Variants of a minibinder against a bacterial DUF4240 domain-containing protein

A loop tryptophan, with a glutamate close by on either side in the sequence, marks the site examined here on a bacterial DUF4240 domain-containing protein. All structures and binding outcomes below come from computation, and none has been measured.

Target sequence: MTDPEFWNLIALIDVTALDEGREDEAVEPLQTALNMKSEAELFGFEEALSQNLYAIDGDVFADNAGDSGGSDDGFLYARCFVVAKGQEFYEAVKSDSTRMPKSIEQWCESLLYPHRAAWAKQTGKDQSEWPFEATVSYESGSNAELWHE

Starting minibinder, 73 residues: RKRFRETAEERRALFKARTERFLREGIISEEAFYALMELLKELPPDELDRLFLRALREAVREHKREMEARAAQ

Modelled complex:
């Protein structure tokens, strides 16, 4: 999946619902679009998502993530919120880590699942059987070059 | 030294202090504070970050909805 294709899908997220903390509702339009994608496109979505989360997995971002920065899951969910806000916001944070969201209300854990749910639905398999492993991990701390402690 | 490798005891202390701050700053209700303190004692170490942070977030959201509803009246 190309970068423009990824961000066009992300742009389907309802940012009003996202900003109000209704993250499941916010990702529903994205889920609907992903339900129509091929297996290869769903794997491509996970690769693109993982690369973008990995790119902001670092101490300067965690140090600026307020109440989310002290927890591996909290920092992941805050980074998901940054991606979910769209390309313009994501690039702004990537260029200036002080723009990281500070509140635990500014999470989007729901971003991690809709392509896997789409895959489970079209294959008839359980979501836990998801077979694709991205080339990088989005888990907090995985991008060793960006953690200077 | 990675910041995400504190002991469960250290993490409970951090979460306690954060929740106390939220109460002081009016971000959560007193009722939610006491429920969160009980939850913090009861959660096993390997579930602590995930389940406590979710509960704290829900408490923040619930209090915010309550305050907004009162302001609209």
């Amino acid at each position: 999946m190309t970068d423009p294709e990824f961000w066009n899908l992300i742009a389907l997220i309802d940012v009003t619902a996202l900003d109000e903390g209704r993250e499941d509702e916010a990702v529903e339009p994205l889920q609907t679009a992903l339900n129509m994608k091929s297996e290869a496109e769903l794997f491509g979505f996970e690769e693109a998502l993982s690369q973008n989360l990995y790119a902001i997995d670092g101490d300067v971002f965690a140090d600026n993530a307020g109440d989310s920065g002290g927890s591996d899951d909290g920092f992941l969910y805050a980074r998901c919120f940054v991606v979910a806000k769209g390309q313009e916001f994501y690039e702004a944070v990537k260029s200036d880590s002080t723009r990281m969201p500070k509140s635990i209300e500014q999470w989007c854990e729901s971003l991690l699942y809709p392509h896997r749910a789409a895959w489970a639905k079209q294959t008839g398999k359980d979501q836990s059987e998801w077979p694709f492993e991205a080339t990088v991990s989005y888990e907090s701390g995985s991008n060793a070059e960006l953690w200077h402690e | 030294r990675k910041r995400f490798r504190e002991t469960a005891e250290e993490r409970r202390a951090l979460f306690k202090a954060r929740t106390e701050r939220f109460l002081r700053e009016g971000i959560i209700s007193e009722e939610a504070f006491y429920a969160l303190m009980e939850l913090l004692k009861e959660l096993p170490p390997d579930e602590l970050d995930r389940l406590f942070l979710r509960a704290l977030r829900e408490a923040v959201r619930e209090h915010k909805r309550e305050m907004e509803a009162r302001a609209a009246q």

Each step edits the parent sequence, meaning the best binder up to that point, and is compared with it. Edits carry forward only where stated.

The first step makes Phe4→Thr in the binder's N-terminal loop. The starting design cannot be placed reliably on the target, so the contacts of Phe4 are unknown. The predicted effect on binding is negligible. Thr4 makes no stable contact, and the structures offer no further explanation.

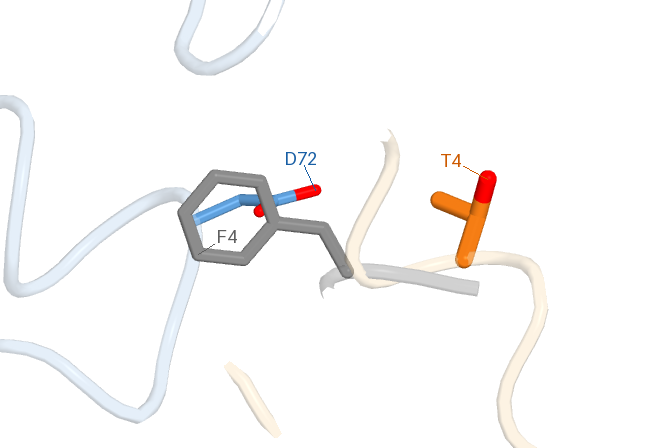
Phe4→Thr near target Asp72, with the old binder laid onto the new pose; close-ups show the old side chain in gray, the new in orange and target residues in blue. Here and below, any dashes link polar atoms that lie close in one sampled model; only those that persist from model to model count as bonds in the text.

The next step pairs Phe4→Tyr with Arg57→Pro in helix 3, again with no known prior contacts. The computed consequence for complex formation is a loss. This variant also lacks a dependable pose. Proline may disrupt the helix, but the edits are not separated.

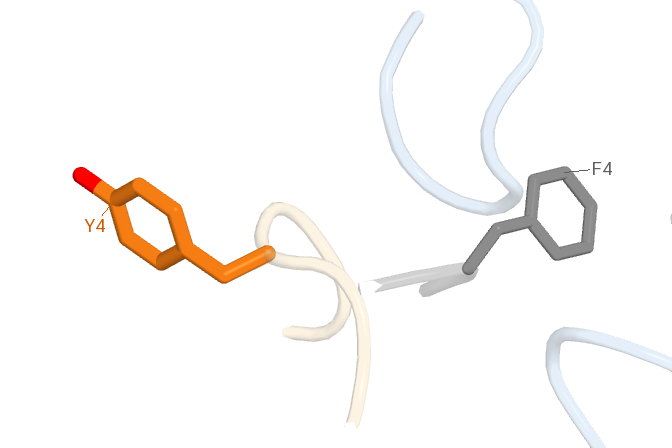
Phe4→Tyr, with the old binder laid onto the new pose and no target residue near enough to draw.

Leu14→Tyr in helix 1 and Arg61→Leu in helix 3 likewise replace residues whose contacts are undefined. The prediction points to a large gain in affinity. The binder now has a defined pose, with Tyr14 against target Gly70 and Leu61 against target Gly21 and Glu105. Glycines leave backbone exposed, which both side chains plausibly cover, although neither edit can be credited alone. Both enter the parent sequence.

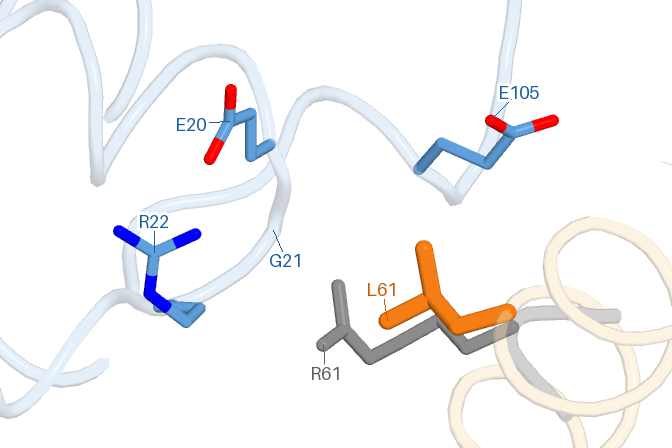
Arg61→Leu beside target Glu20, Gly21, Arg22 and Glu105.

Arg3→Lys is then combined with Tyr14→Asp. Binder Arg3 rests on target Ala62 and Trp147 and forms a salt bridge with Asp63, while Tyr14 covers target Gly70. The variant is expected to bind less avidly than the parent sequence. Neither new residue holds a contact, and in helix 3 the packing of Arg57 on target Glu23 and of Val60 on target Ile104 lapses. Lysine's shorter reach and an added carboxylate near an acidic surface may both contribute.

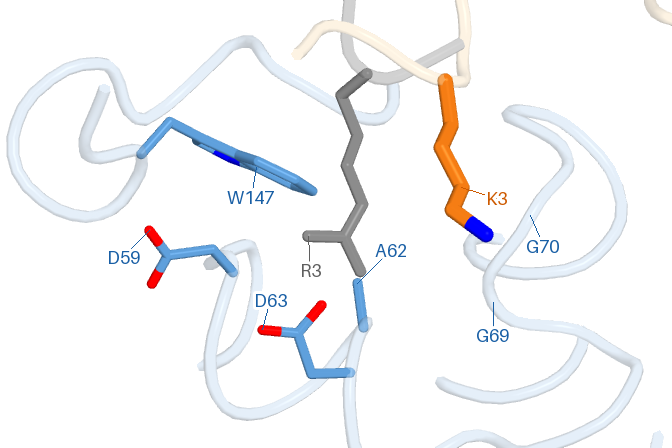
Arg3→Lys with target Ala62, Asp63, Trp147 and their neighbors.

Arg3→Tyr alters the same loop position, alongside Arg54→Asn in helix 3, where the arginine pairs with target Glu109. The modelled effect on binding is unfavorable. Tyr3 lies against target Asp59 and Trp147, and Asn54 only grazes target Trp107 and Glu109. Aromatic packing apparently fails to make up for the lost salt bridges, though the share of each edit is unknown.

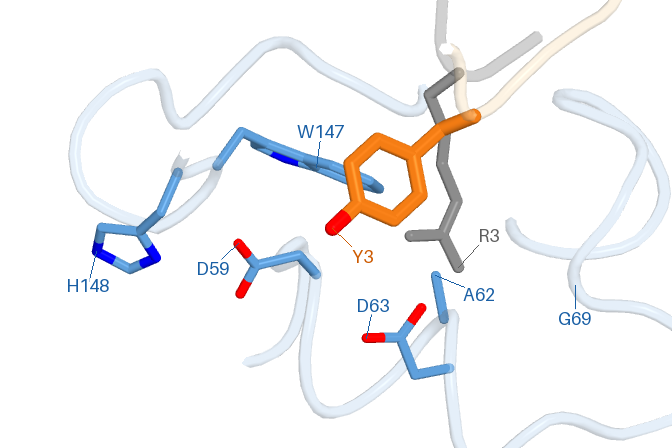
Arg3→Tyr with target Asp59, Ala62, Asp63 and Trp147.

Phe15→Leu changes a helix 1 residue in marginal contact with target Ser71. For complex formation, the predicted result is a loss. Leu15 has no persistent contact, and binder Arg3 no longer rests on target Trp147. The ring may help position the N-terminal loop, since its own contact seems too light to explain the result.

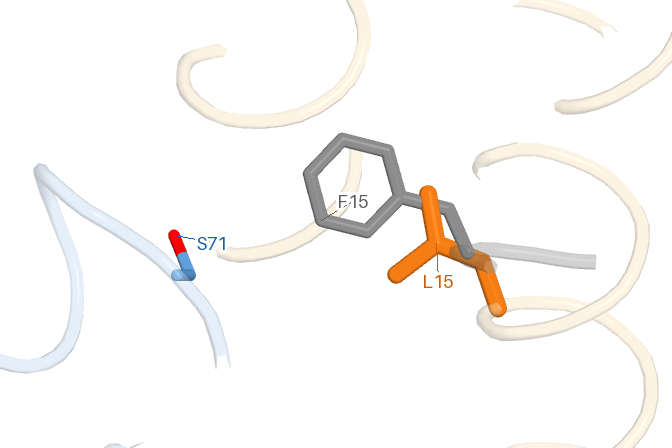
Phe15→Leu near target Ser71.

Val60→His replaces a helix 3 residue lying against target Ile104 and Glu105. The computed affinity falls. His60 keeps both contacts and hydrogen bonds to Glu105, and binder Lys64 also packs there, but Leu61 leaves target Gly21. The larger, more polar ring may cost more in neighboring fit than its hydrogen bond returns.

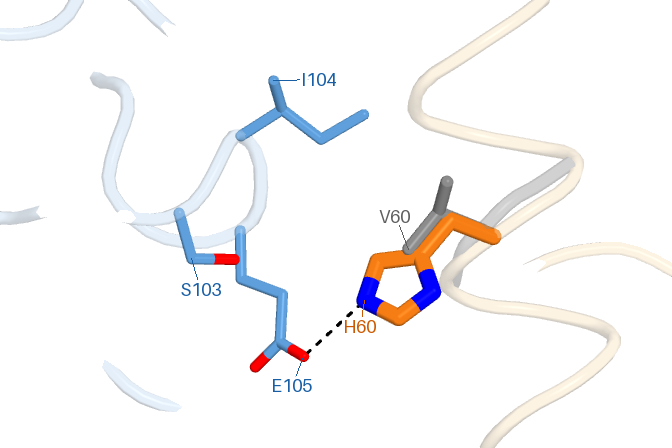
Val60→His with target Ser103, Ile104 and Glu105.

Arg57→Tyr replaces a side chain that hydrogen bonds to the target backbone at Gly21, Ile104 and Glu105, packs against Glu23, Ile104 and Trp107, and forms a salt bridge with Glu23. This binder is predicted to bind far less avidly than the parent sequence. No reliable pose remains. A rigid, neutral ring probably cannot stand in for a flexible cation among backbone carbonyls and a carboxylate.

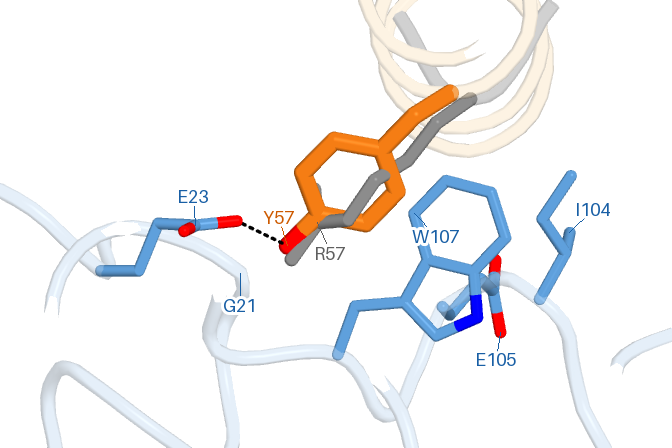
Arg57→Tyr among target Gly21, Glu23, Ile104, Glu105 and Trp107.

Arg57→Leu changes the same arginine, together with Leu56→Ile at a residue resting on target Ile104. The predicted effect on binding is strongly unfavorable. Leu57 still meets target Ile104 and Trp107 but makes no polar bonds, and Ile56 only brushes Ile104. Binder Val60 and Leu61 lose some packing. New links from Tyr14 to the target Asp67 backbone and from Arg54 to target Glu23 do not compensate. Hydrophobic contact alone seems insufficient at position 57, although Ile56 may share responsibility.

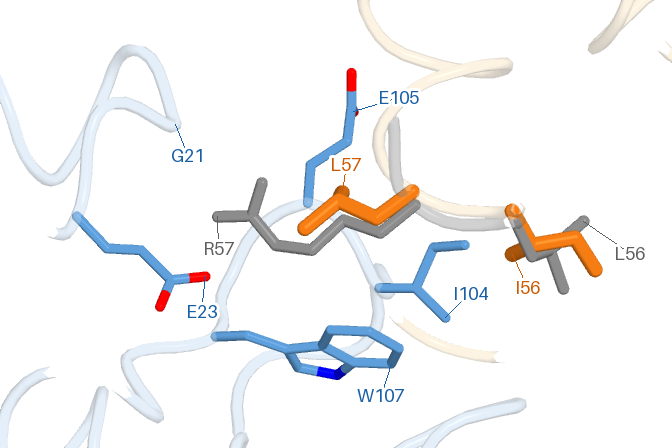
Arg57→Leu and Leu56→Ile with target Glu23, Ile104 and Trp107.

Arg50→Trp and Arg54→Tyr come together in helix 3. Arg50 lightly touches target Asp73, Tyr77 and Glu109, and Arg54 forms the salt bridge to Glu109. The modelled consequence for the complex is a loss. Trp50 skims target Asp73, while Tyr54 packs against target Tyr77 and Trp107 and hydrogen bonds to Glu109. The binder's Asp49 backbone gains a bond to target Ser71, but Arg57 loses its bond to target Gly21 and its packing on Glu23. That disturbance, or the reduced positive charge, may outweigh the additions.

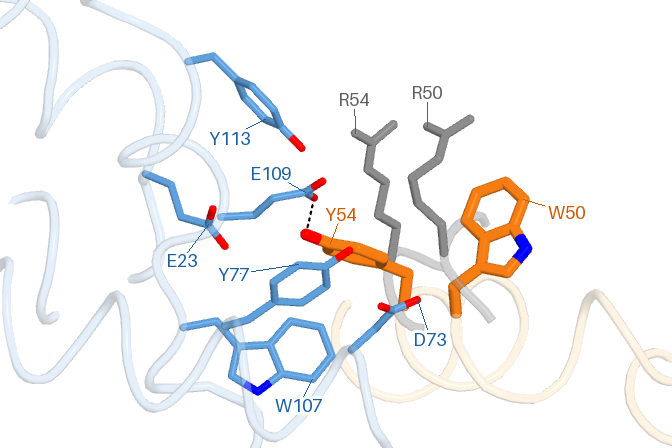
Arg54→Tyr and Arg50→Trp with target Asp73, Tyr77, Trp107 and Glu109.

Arg57→Lys returns to the residue spanning target Gly21, Glu23 and the loop from Ile104 to Trp107. The prediction indicates a gain in affinity. Lys57 keeps the Glu23 salt bridge and the Gly21 backbone bond, gives up the other backbone bonds, and packs against target Gly21, Glu23, Glu105 and Trp107. Binder Leu53 now reaches target Tyr77. A slimmer cation may let the helix settle better while preserving the charge pair. Lys57 joins the parent sequence.

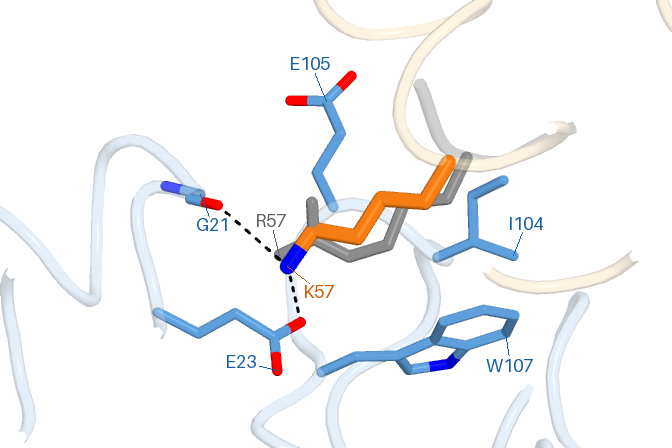
Arg57→Lys among target Gly21, Glu23, Ile104, Glu105 and Trp107.

Phe4→Lys replaces a ring that now nestles among target Gly70, Ser71, Asp72, Phe75, Ser140 and Trp147. The variant is expected to bind less tightly than the parent sequence. Lys4 finds no lasting contact, suggesting that this partly aromatic pocket prefers a ring to a charge. Threonine was probably tolerated earlier because the starting design had no settled pose to lose.

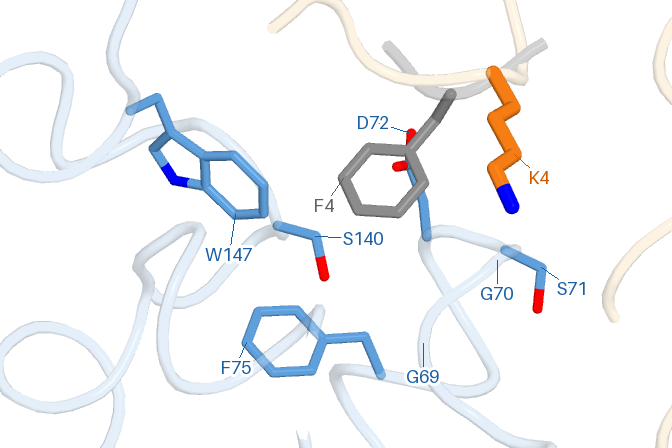
Phe4→Lys with target Gly70, Asp72, Phe75, Ser140 and Trp147.

Lys57→Gln puts a neutral amide in place of the cation bonded to target Glu23 and Gly21. Its computed effect on binding is strongly unfavorable. Gln57 bonds to the target Ile104 backbone and packs against Ile104 and Trp107. Binder Arg54 takes up target Glu23, while Leu53 leaves target Tyr77. Hydrogen bonding without positive charge appears inadequate here.

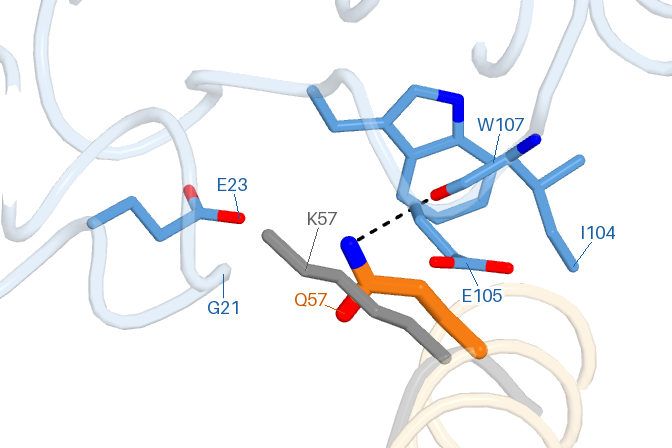
Lys57→Gln with target Gly21, Glu23, Ile104 and Trp107.

Lys57→Glu changes that lysine again, along with Arg5→Gly at a loop residue that hydrogen bonds to the target Gly70 backbone. The predicted consequence for complex formation is a large loss. The binder can no longer be placed with confidence. Repulsion between Glu57 and target Glu23 is a likely cause, and glycine may also loosen the loop.

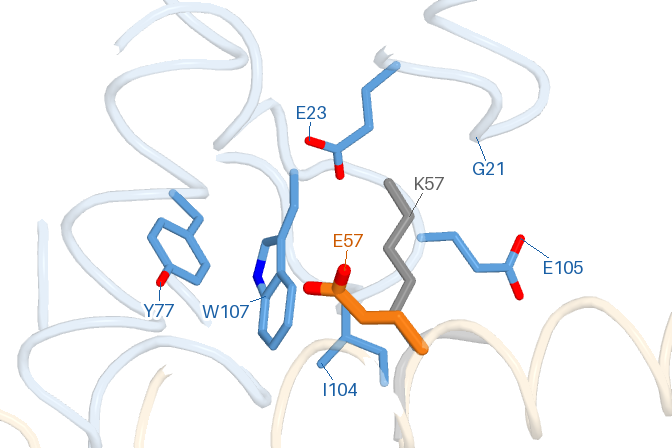
Lys57→Glu, laid onto the earlier design's pose, near target Glu23, Tyr77, Glu105 and Trp107.

Asp49→Glu, at a helix 3 carboxylate close to target Asp72 and Asp73, is combined with Lys57→Arg at the partner of target Glu23. The modelled affinity declines. Glu49 packs against Asp73 and bonds to the backbone of both aspartates, while remaining near their charges. Arg57 recovers its earlier contacts and binder Arg18 pairs with target Asp67, but Leu53 loses target Tyr77. Given the earlier direct comparison of lysine and arginine, the reversion probably accounts for the decline.

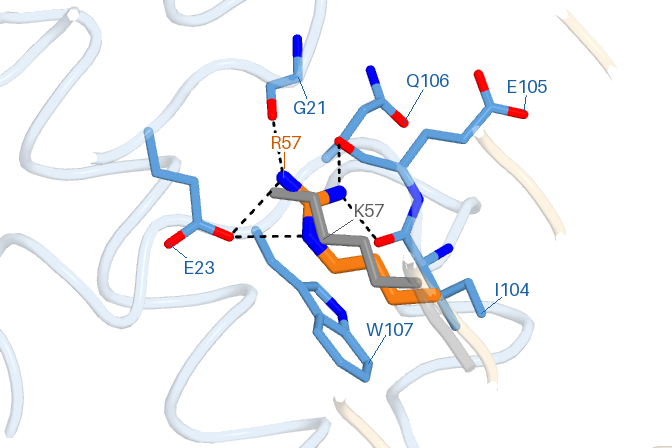
Lys57→Arg among target Gly21, Glu23, Ile104, Glu105 and Trp107.

Arg18→Glu reverses the charge of a helix 1 residue that lies against target Asp67 and bonds to its backbone. This binder is predicted to bind more avidly than the parent sequence. Glu18 gives up those contacts and places a like charge near Asp67, so the contacts do not explain the gain. The edit is carried forward.

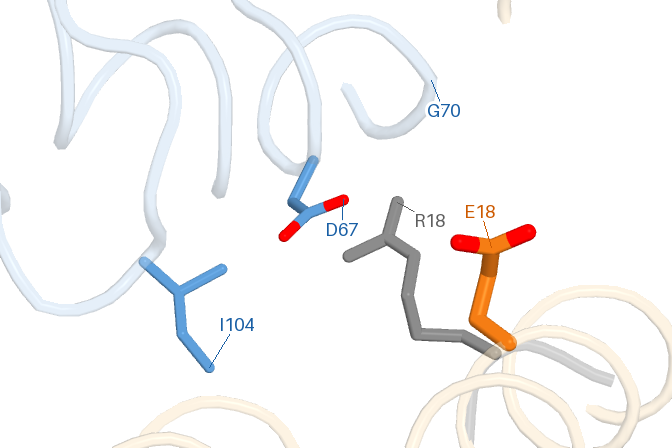
Arg18→Glu with target Asp67, Gly70 and Ile104.

Glu18→Met then exchanges the carboxylate beside target Asp67 for a neutral chain. The computed effect on binding is essentially null. Met18 only grazes Asp67, and binder Phe4 loses contact with target Phe75. The similar standing of glutamate and methionine suggests that the preceding gain comes from removing arginine more than from adding negative charge. Glu18 stays.

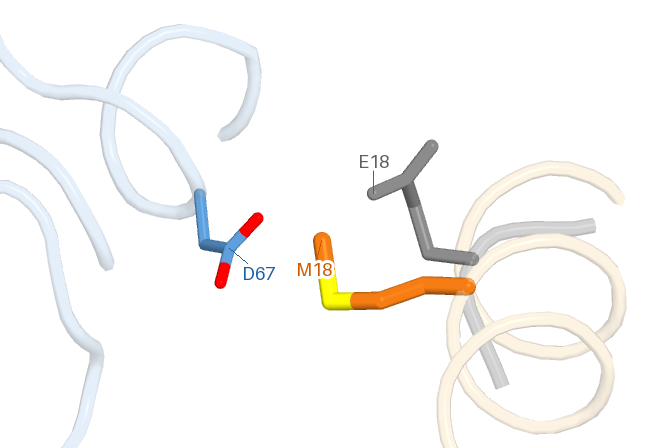
Glu18→Met beside target Asp67.

Leu53→Glu replaces a helix 3 residue seated against target Asp73, Tyr77 and Trp107. For complex formation, the modelled result is a loss. Glu53 hydrogen bonds to target Ser71 and still meets Trp107, but it leaves Tyr77 and brings its charge near Asp73. This aromatic patch with an acidic edge probably suits a nonpolar side chain better.

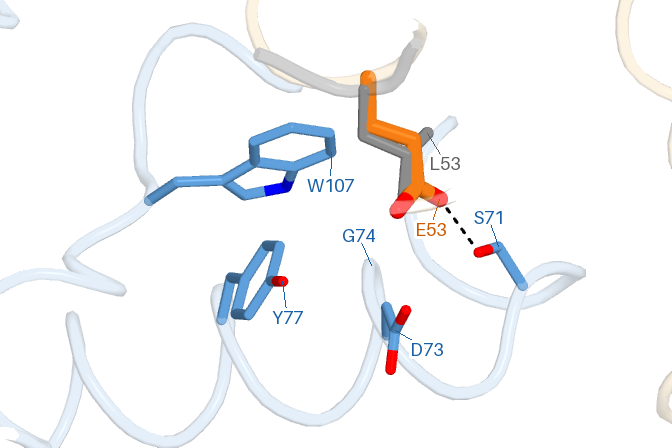
Leu53→Glu with target Ser71, Asp73, Tyr77 and Trp107.

Arg11→Lys, at a helix 1 position without stable target contact, accompanies Asp49→Glu near target Asp72 and Asp73. The prediction suggests no real difference in affinity. Lys11 remains unengaged, Glu49 again bonds to the backbone of both aspartates, and binder Phe15 settles against target Ser71. Continued charge repulsion may limit the value of the new bonds. Neither edit is retained.

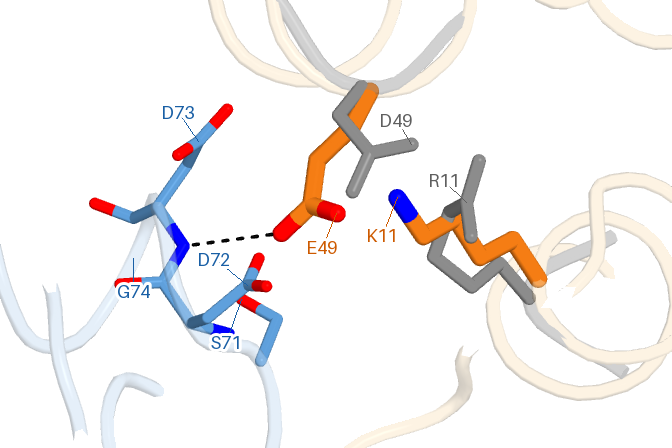
Asp49→Glu and Arg11→Lys, shown with target Ser71, Asp72, Asp73 and Gly74.

The highest-ranked variant of the series carries Leu14→Tyr, Arg18→Glu, Arg57→Lys and Arg61→Leu. Its interface is modelled with confidence, and it is predicted to bind far better than the starting design.

Final sequence: RKRFRETAEERRAYFKAETERFLREGIISEEAFYALMELLKELPPDELDRLFLRALKEAVLEHKREMEARAAQ

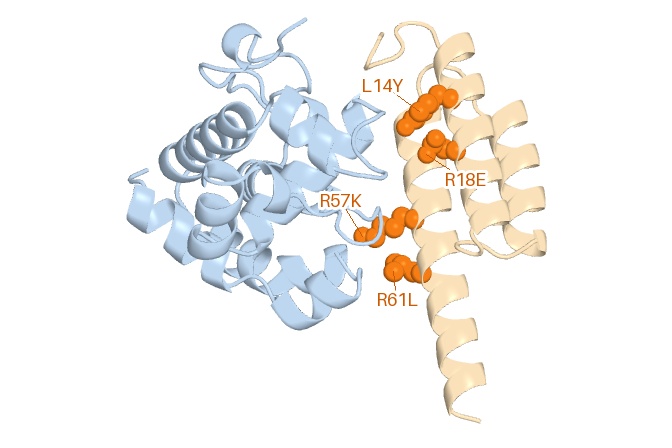
The whole final complex, with the target in pale blue, the binder in pale orange and side chains that differ from the start as orange spheres.

Against this acidic site, the predictions favor precisely placed cations surrounded by nonpolar packing. Binder position 57 is the most sensitive of those varied, preferring a positive charge beside target Glu23 and Gly21, with lysine ahead of arginine. Along the same helix, aliphatic Leu53 covers target Tyr77 and Trp107, while Leu56, Val60 and Leu61 together cover target Ile104, Glu105 and Gly21. Binder Arg54 and Lys64 pair with target Glu109 and Glu105, respectively.

In the binder's N-terminal loop, the favored arrangement has aromatic Phe4 against target Phe75 and Trp147, and Arg3 paired with target Asp63. Helix 1 sets Tyr14 over target Gly70, Arg21 beside target Asp67 and Phe22 against target Asp67 and Ile104. It fares better with phenylalanine than leucine at position 15, and with glutamate or methionine than arginine at 18.

The predictions disfavor neutral or acidic residues at binder position 57, lysine at 4, glutamate at 53 and histidine at 60. They also argue against adding hydrogen bonds at the expense of existing packing or salt bridges.